Researcher: The starting design is an antibody Fv against a BolA family transcriptional regulator.

The target sequence: MSSAPNPRVALIQAALQGLAPVSLDVVDESHKHAGHEGARDGRGHFAVDIVSEVFAGLAPLARHRRVFAAVGSLMQTDIHALSIKARTPAEAGL

The starting design: VH: QVQLVQSGAEVKKPGASVKVSCKASGYTFTLYYLHWVRQAPGQGLEWMGYIFALASAIKYNEKFKGKATMTSDTSASTAYMELSSLRSDDTAVYYCARDAEDNVALAYWGQGTTVTVSS VL: DIVMTQSPSTLSASVGDRVTITCKASQSINFHLAWYQQKPGKAPKLLISDATSLQSGVPSRFSGSGSGTEFTLTISSLQPDDFATYFCQQYYDDPFTFGQGTKLEIK

A model of the two together, with the target as the first chain:
């Protein structure tokens, strides 16, 4: 019970580096959505809290587009649903 | 150049259903939100919802849940909207529209599909 | 839902007039507001995004201003081609609601 066997969080974190985040937190929330996909294909539900200047001037839906574009093909292989909080450094008090 | 070409006008009886198509070209279909907007005769514009194929995301205006079903075929770069259990007050022009690159303003519009529901 | 209220509902003006249309939001939408022009039988055409940004190909006599809850569209010198209905739309939060429209008629 000692290992951290969730490589999907690491994959998402790596993909989101392309948005030059000054803060990035990715949480696996798949346990909160048991039964949506079942456990067969293993695609999960993840929450992302990302802070980056790339969001400056963007409406929320446009910020979400940037995040989804960055995770790319993970949406077909690893992610069933992605919950996004996307802020600029100024909005996050940085 | 971005183009959205919609299917032709439909005349339906109450209780029927109709499926409107919107074929997109000139951009990568999965990377933009594609919205549906309706306009009843002599009335204003109503936002119905969007599809965002990259995220497998569909969002409905609550007003149209149960009436409208939005789908897409990414290999054909085509979005669809099906209206079920048609009533006379479903008579309207239905538009598809794509958002702009850096905001959600609707920069590109299909020509509209007129759906007429009459007995 | 964020309610968008346009005024006036109908506006009559002459060629050459300065025309102003107002859009009010029921809560702050920052600057995430668009203006559209629609002529009879045609799809809407985007004029202005993000409250003030003029779209490519739109004549410079059109301008937008405002932020928060109050926004205006101004036509500095009305031309015959500007006879249309104008809509605002917010895209701050879903549902992405439109104003009810302002019909601009030439006297």
């Amino acid at each position: 019970m000692s290992s951290a066997p969730n490589p999907r969080v690491a994959l998402i974190q790596a993909a989101l580096q392309g948005l030059a985040p000054v803060s990035l937190d990715v949480v696996d929330e798949s346990h909160k959505h048991a039964g949506h996909e079942g456990a067969r294909d293993g695609r999960g539900h993840f929450a992302v809290d990302i802070v980056s200047e790339v969001f400056a001037g963007l409406a929320p839906l446009a910020r979400h587009r940037r995040v989804f574009a960055a995770v790319g093909s993970l949406m077909q292989t690893d992610i069933h649903a992605l919950s996004i909080k996307a802020r600029t450094p100024a909005e996050a008090g940085l | 150049q971005v183009q959205l070409v919609q299917s032709g006008a439909e005349v339906k009886k109450p209780g029927a259903s109709v499926k409107v198509s919107c074929k997109a070209s000139g951009y990568t279909f999965t990377l933009y939100y594609l919205h549906w907007v309706r306009q009843a005769p002599g009335q204003g514009l109503e936002w119905m919802g969007y599809i965002f194929a990259l995220a497998s995301a569909i969002k409905y205006n609550e007003k149209f849940k149960g009436k409208a079903t939005m789908t897409s075929d990414t290999s054909a770069s085509t979005a669809y909207m099906e209206l079920s259990s048609l009533r006379s007050d479903d008579t309207a022009v239905y538009y598809c529209a794509r958002d702009a690159e850096d905001n959600v303003a609707l920069a590109y519009w299909g020509q509209g599909t007129t759906v007429t529901v009459s007995s | 839902d964020i309610v968008m209220t346009q005024s006036p509902s109908t506006l009559s003006a002459s060629v050459g007039d300065r025309v102003t249309i107002t859009c009010k939001a029921s809560q702050s939408i920052n600057f995430h507001l668009a203006w559209y022009q629609q002529k009879p039988g045609k799809a809407p055409k985007l004029l202005i995004s993000d409250a003030t940004s003029l779209q490519s190909g739109v004549p410079s006599r059109f301008s937008g201003s405002g932020s928060g809850t109050e926004f205006t569209l101004t036509i500095s010198s009305l031309q015959p081609d500007d006879f249309a209905t104008y809509f605002c739309q917010q895209y701050y939060d879903d549902p992405f609601t439109f104003g009810q429209g302002t019909k601009l008629e030439i006297k």

How does it sit?

Modeller: Every structure and outcome here is a prediction, with no measured affinity behind it. Numbering is sequential along each chain, and binder residues are marked heavy or light. The heavy chain covers a target helix bearing Leu61, Arg65 and Phe68. The light chain also reaches Leu61 and meets the preceding target loop at Gly57 and Ala59.

Researcher: Heavy Tyr33 lies against target Leu61 and Arg65 and hydrogen-bonds to the Leu61 backbone. Does swapping heavy tyrosine 33 to lysine tighten or loosen the modelled complex?

Modeller: It loosens it greatly, leaving no reliable pose. Lysine probably cannot replace the ring's packing, and it brings positive charge near Arg65.

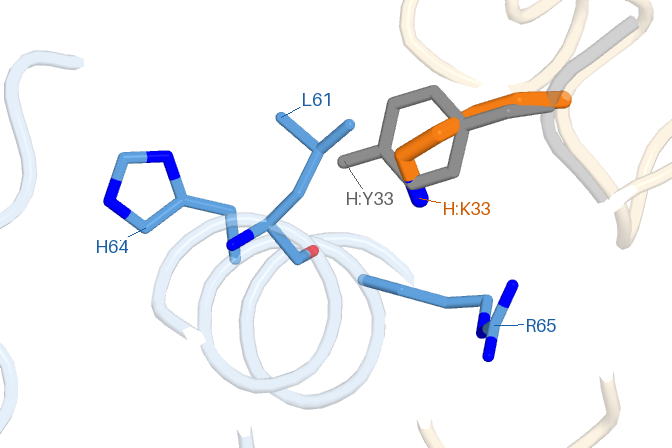
Heavy tyrosine 33 to lysine, laid onto the parent pose by Leu61, His64 and Arg65, with the old side chain gray, the new orange and target residues blue. Dashes in these pictures mark polar contacts in a single prediction; the discussion ignores those that don't recur across predictions.

Researcher: Heavy Ala55 touches target Phe68, and light Phe31 touches target Gly57. Is heavy alanine 55 to tyrosine with light phenylalanine 31 to tyrosine likely to harm binding?

Modeller: Yes, the predicted harm is large, and the placement is uncertain. A ring may crowd the space beside Phe68, but neither swap is isolated.

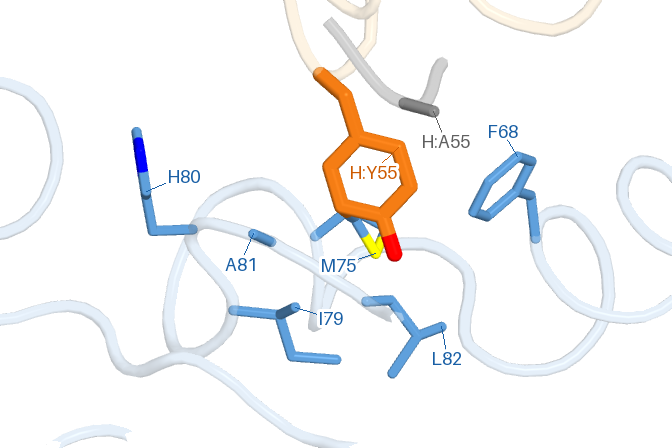
Heavy alanine 55 to tyrosine, near target Phe68, Met75 and His80.

Researcher: Heavy Asp99 forms a salt bridge with target Arg65, and light His32 rests on target Ala59. Will heavy aspartate 99 to glutamate plus light histidine 32 to valine bind worse?

Modeller: Yes, far worse in the prediction, with no dependable pose. The longer acid may misplace its charge, though valine could also contribute.

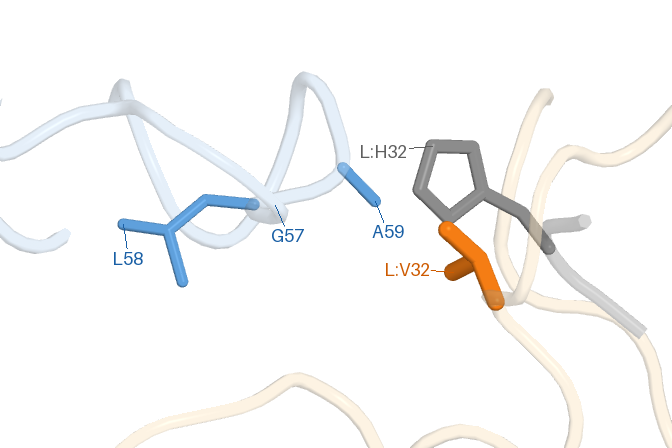
Light histidine 32 to valine, beside target Gly57, Leu58 and Ala59.

Researcher: Heavy Asp102 salt-bridges target Arg66, light Phe31 meets Gly57, and light Tyr92 grazes Pro60. Could heavy aspartate 102 to glutamate, light phenylalanine 31 to lysine and light tyrosine 92 to aspartate give a tighter hold?

Modeller: Yes, a tighter predicted hold, so this becomes the parent sequence that further swaps build on. Heavy Glu102 loses the bridge and brushes target Leu58, both light positions keep their contacts, and light His32 gains a hydrogen bond to the Gly57 backbone. That bond may help, but no single swap can take the credit.

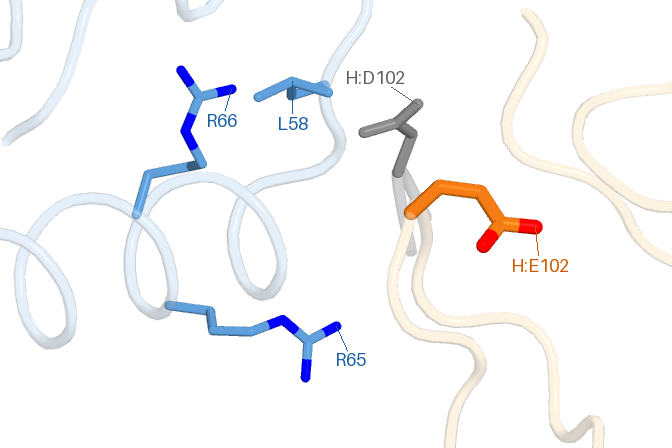
Heavy aspartate 102 to glutamate, with target Leu58, Arg65 and Arg66.

Researcher: Heavy Tyr32 now only skims target Arg65, and light Asp94 has no consistent contact. Does heavy tyrosine 32 to phenylalanine with light aspartate 94 to leucine at least match the parent sequence?

Modeller: Yes, it surpasses it in the model, and both swaps carry forward. Heavy Phe32 settles against Arg65 and light Leu94 against target Leu61, suggesting a gain from nonpolar packing.

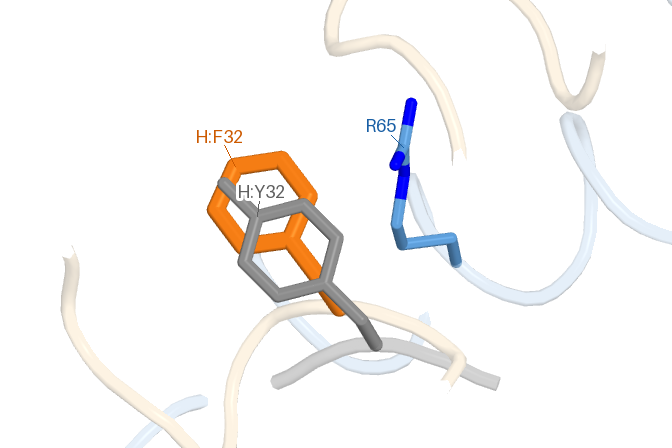
Heavy tyrosine 32 to phenylalanine, beside target Arg65.

Researcher: Heavy Tyr33 holds target Leu61 and Arg65, while heavy Phe52 spans Arg65 and Phe68. Do heavy tyrosine 33 to leucine and heavy phenylalanine 52 to valine tighten or loosen the modelled complex?

Modeller: They loosen it. Heavy Leu33 touches all three residues but lacks the backbone hydrogen bond, and heavy Val52 keeps only Phe68. Contacts appear at target Ala69 and His80, but heavy Leu54 and Ala55 leave Phe68, and heavy Asn103 loses its bond to Arg65. The smaller side chains apparently let the interface shift.

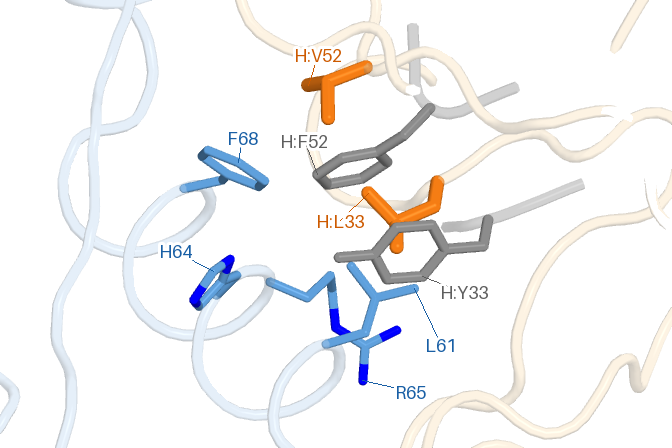
Heavy tyrosine 33 to leucine and phenylalanine 52 to valine, with target Leu61, Arg65 and Phe68.

Researcher: Light His32 rests on target Ala59 and hydrogen-bonds to the Gly57 and Ala59 backbone. Is light histidine 32 to valine alone likely to be harmful?

Modeller: Yes, it is predicted to weaken binding. Valine still touches Ala59, but its side chain cannot form hydrogen bonds, which probably explains the loss.

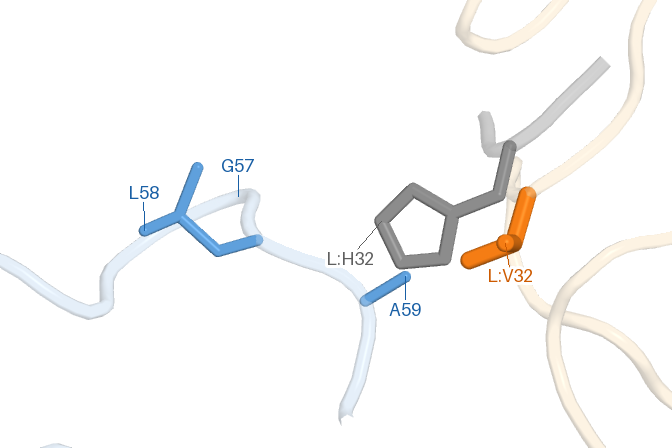
Light histidine 32 to valine, beside target Gly57, Leu58 and Ala59.

Researcher: Heavy Tyr33 and light Phe96 both press on target Leu61. Is heavy tyrosine 33 to arginine with light phenylalanine 96 to leucine going to bind worse?

Modeller: Yes, far worse as computed, and no clear pose emerges. Removing rings around Leu61 while adding positive charge near target Arg65 is a plausible cause.

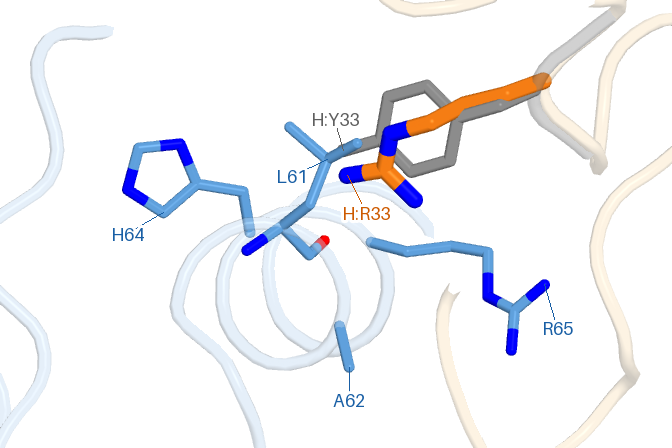
Heavy tyrosine 33 to arginine, laid onto the parent pose by target Leu61 and Arg65.

Researcher: Heavy Tyr50 contacts target Leu61, and heavy Val104 contacts Leu61 and Ala62. Could heavy tyrosine 50 to tryptophan and heavy valine 104 to tyrosine tighten the hold?

Modeller: No, the predicted hold is much looser, without a trustworthy placement. Both swaps add bulk, perhaps more than fits around Leu61.

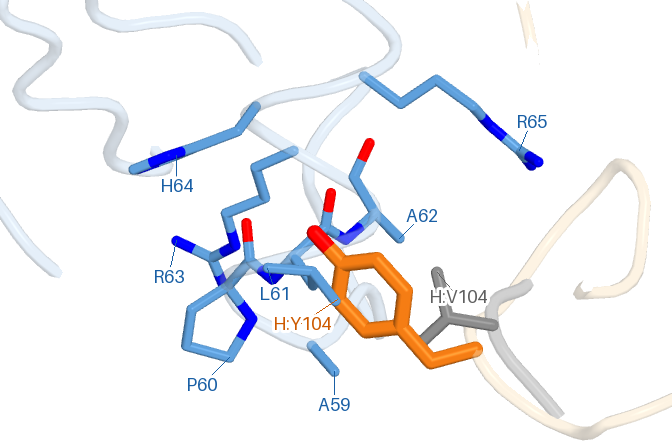
Heavy valine 104 to tyrosine, laid onto the parent pose by target Leu61, Ala62 and Arg65.

Researcher: Heavy Asp99 pairs with target Arg65. I need something as good as the parent sequence. Does heavy aspartate 99 to tryptophan clear that bar?

Modeller: No, the prediction falls far short. Tryptophan lies against target Leu61 and Arg65, but the salt bridge goes, as do the hydrogen bonds from heavy Tyr33, Ala100 and Glu101. A new backbone bond from heavy Leu31 to Arg65 does not compensate. The small acid seems to organize this network.

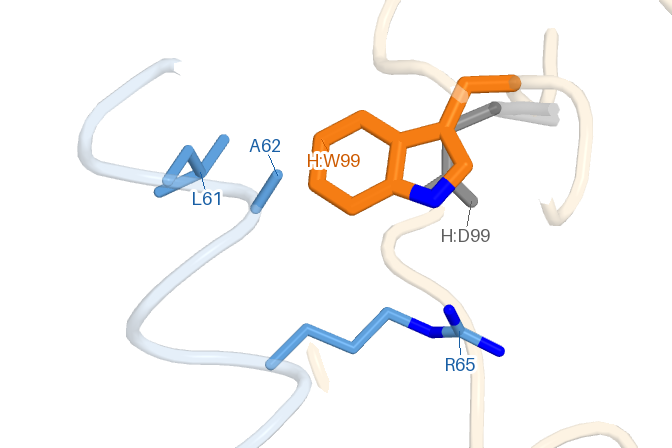
Heavy aspartate 99 to tryptophan, with target Leu61, Ala62 and Arg65.

Researcher: Heavy Phe32 and Asp99 engage target Arg65, and light His32 bonds to the target loop. Do heavy phenylalanine 32 to glutamine, heavy aspartate 99 to glutamate and light histidine 32 to glutamate tighten or loosen the modelled complex?

Modeller: They loosen it sharply, and the new contacts cannot be assigned. The helix and loop may both lose their partners at once.

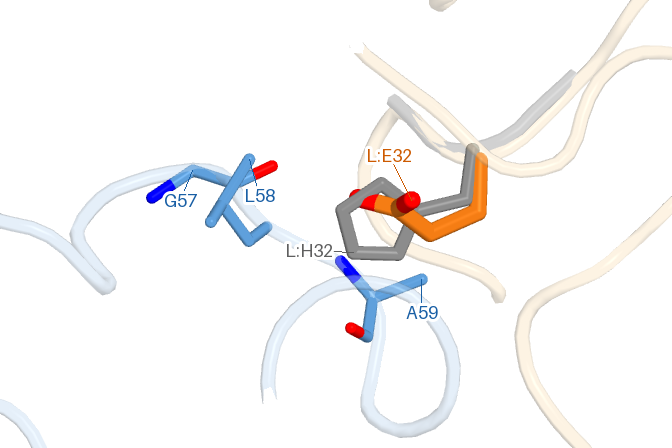
Light histidine 32 to glutamate, laid onto the parent pose by target Gly57, Leu58 and Ala59.

Researcher: Heavy Phe52 touches target Arg65 and shares Phe68 with heavy Ala55. Is heavy phenylalanine 52 to glutamine with heavy alanine 55 to valine likely to hurt?

Modeller: Yes, weaker binding is expected. Both positions retain Phe68, heavy Tyr33 now touches it too, and heavy Val55 reaches target Met75. However, heavy Gln52 misses Arg65, and losing the ring there may outweigh those gains.

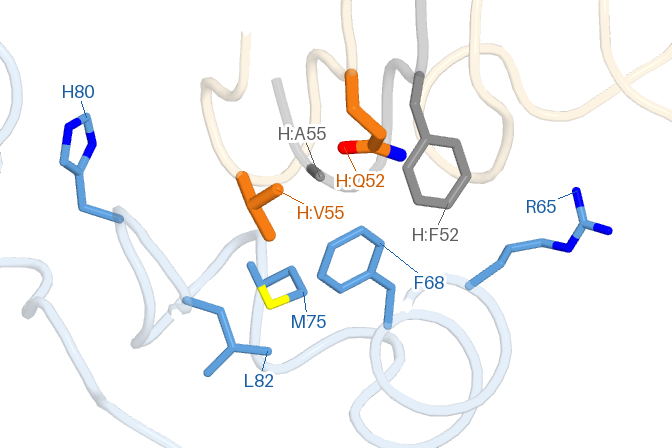
Heavy alanine 55 to valine and phenylalanine 52 to glutamine, with target Arg65, Phe68 and Met75.

Researcher: The heavy Glu101 backbone hydrogen-bonds to target Arg65, and light Tyr91 leans on target Ala59. Will heavy glutamate 101 to arginine plus light tyrosine 91 to histidine bind worse?

Modeller: Yes, worse in the model. The backbone bond survives, but light His91 hardly reaches Ala59, and light His32 loses its bond there. Repulsion from Arg65 or poorer loop contact could be responsible.

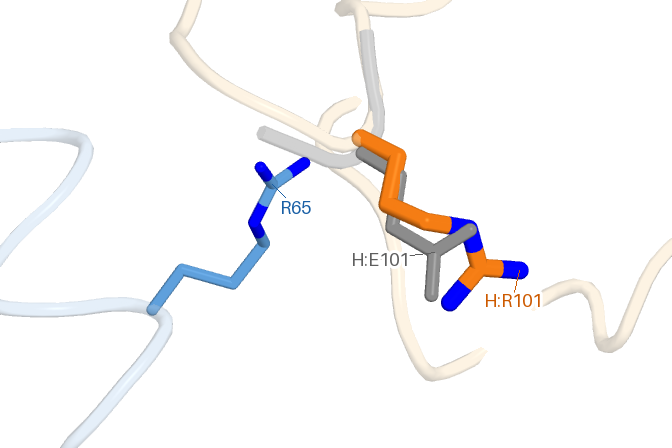
Heavy glutamate 101 to arginine, beside target Arg65.

Researcher: At that same backbone contact with target Arg65, could heavy glutamate 101 to aspartate give a tighter hold?

Modeller: Yes, the computed hold is tighter, and the swap joins the parent sequence. The contacts are unchanged, so they do not explain the gain.

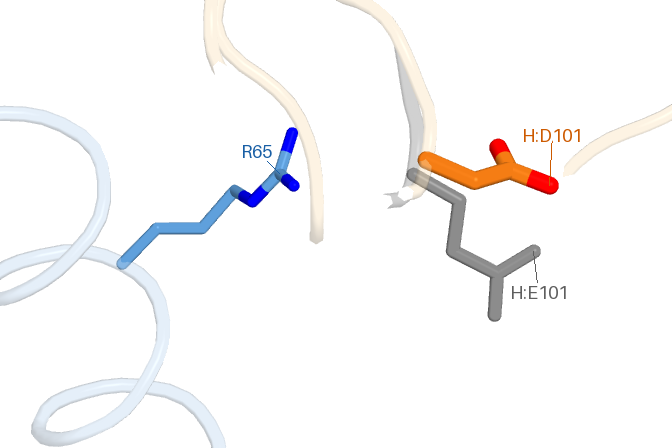
Heavy glutamate 101 to aspartate, beside target Arg65.

Researcher: Heavy Tyr33 and Val104 meet target Leu61, and light His32 bonds to the target loop. Does a design with heavy tyrosine 33 to isoleucine, heavy valine 104 to lysine and light histidine 32 to serine at least equal the parent sequence?

Modeller: No, it is predicted to fall far below, with no convincing pose. Burying lysine beside Leu61 or losing hydrogen bonds could each be costly.

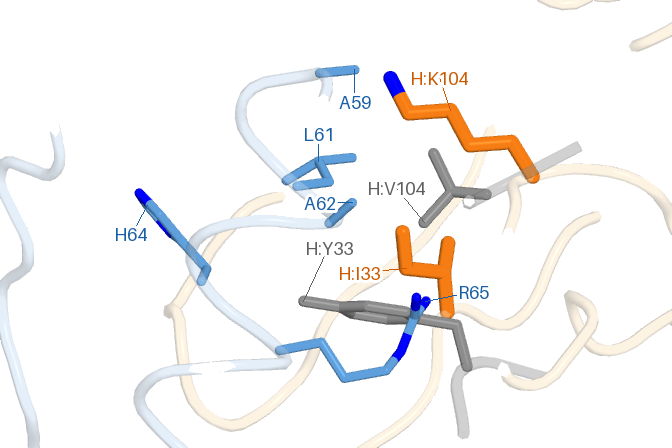
Heavy valine 104 to lysine and tyrosine 33 to isoleucine, with target Leu61, Ala62 and Arg65.

Researcher: Heavy Ala100 hydrogen-bonds to target Arg65 through its backbone. Does heavy alanine 100 to aspartate tighten or loosen the complex?

Modeller: Neither; modelled binding is about the same, and the parent sequence keeps alanine. The bond persists, presumably because it needs no particular side chain. Heavy Glu102 gains a salt bridge and backbone bond to target Arg66, and heavy Asn103 bonds to target Gly57, without evident benefit.

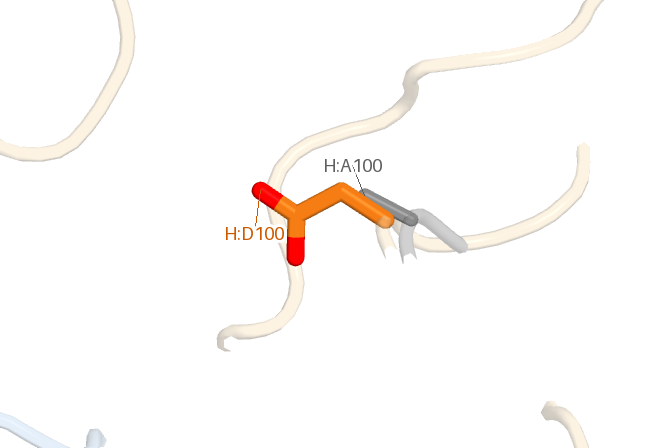
Heavy alanine 100 to aspartate, with no target residue near enough to draw.

Researcher: Heavy Asp101 bonds to target Arg65, light Tyr91 rests on Ala59, and light Leu94 now just brushes Leu61. Are heavy aspartate 101 to arginine, light tyrosine 91 to phenylalanine and light leucine 94 to asparagine likely to be harmful together?

Modeller: Yes, predicted binding weakens. Heavy Arg101 keeps the backbone bond, but light Phe91 only grazes target Ala59 and Pro60, and light Asn94 makes no lasting contact. Heavy Phe32 leaves Arg65, and light His32 loses its loop bonds. Charge reversal and lost packing may both matter.

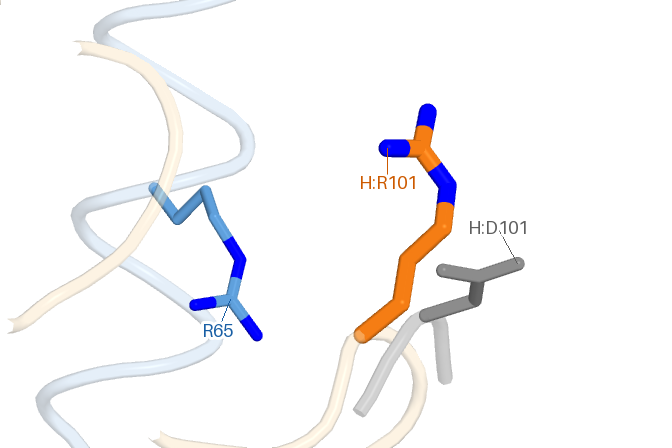
Heavy aspartate 101 to arginine, beside target Arg65.

Researcher: Heavy Tyr50 touches target Leu61, heavy Phe52 spans Arg65 and Phe68, and light His32 holds the loop. Will heavy tyrosine 50 to tryptophan, heavy phenylalanine 52 to threonine and light histidine 32 to phenylalanine bind worse?

Modeller: Yes, far worse by prediction, with the pose unresolved. Phenylalanine cannot supply histidine's hydrogen bonds, and the heavy swaps may spoil the fit along the helix.

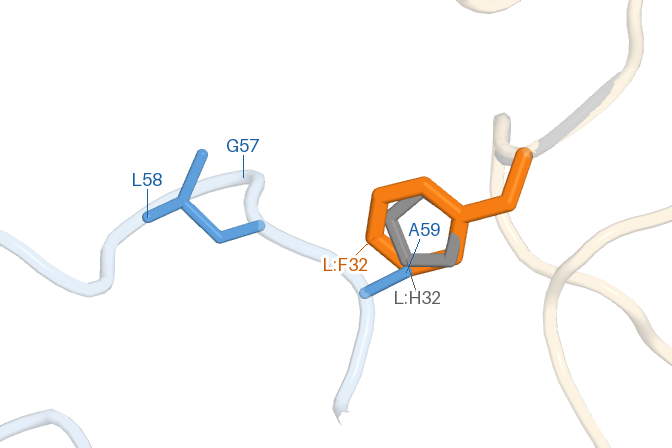
Light histidine 32 to phenylalanine, laid onto the parent pose by target Gly57, Leu58 and Ala59.

Researcher: Which design ranks highest overall?

Modeller: This one: VH: QVQLVQSGAEVKKPGASVKVSCKASGYTFTLFYLHWVRQAPGQGLEWMGYIFALASAIKYNEKFKGKATMTSDTSASTAYMELSSLRSDDTAVYYCARDADENVALAYWGQGTTVTVSS VL: DIVMTQSPSTLSASVGDRVTITCKASQSINKHLAWYQQKPGKAPKLLISDATSLQSGVPSRFSGSGSGTEFTLTISSLQPDDFATYFCQQYDDLPFTFGQGTKLEIK

Its heavy chain carries tyrosine 32 to phenylalanine, glutamate 101 to aspartate and aspartate 102 to glutamate. Its light chain carries phenylalanine 31 to lysine, tyrosine 92 to aspartate and aspartate 94 to leucine. It is predicted to bind far better than the start, with a confidently modelled interface.

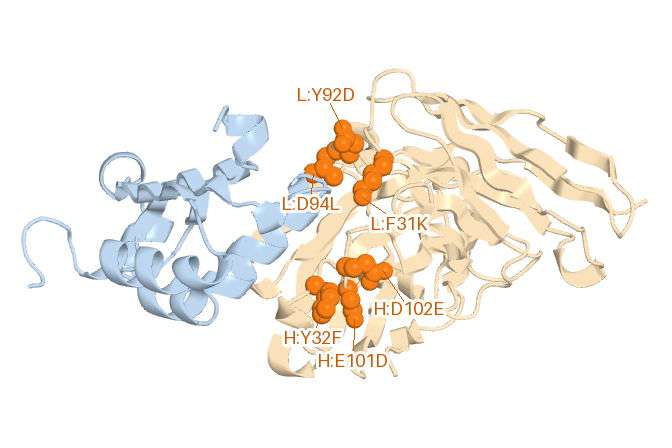
The whole final complex, target pale blue and binder pale orange, with side chains that differ from the start as orange spheres.

Researcher: What does this target want from a binder?

Modeller: Around target Arg65, the predictions favor a short acid at heavy 99, rings at heavy 32, 33 and 52, and backbone hydrogen bonds from heavy 100, 101 and 103, with aspartate preferred at 101. Target Leu61 suits snug nonpolar packing from heavy Tyr33, Tyr50 and Val104 and light Phe96, with heavy Tyr33 also bonding to its backbone. Target Phe68 takes heavy Phe52, Leu54 and a small Ala55. The target loop favors hydrogen bonds from light His32, with light Tyr91 alongside.

The predictions argue against replacing heavy Tyr33, heavy Asp99 or light His32. They also discourage positive charge at heavy 101 or 104 and larger side chains at heavy 50, 55 or 104, though that evidence comes only from combined swaps.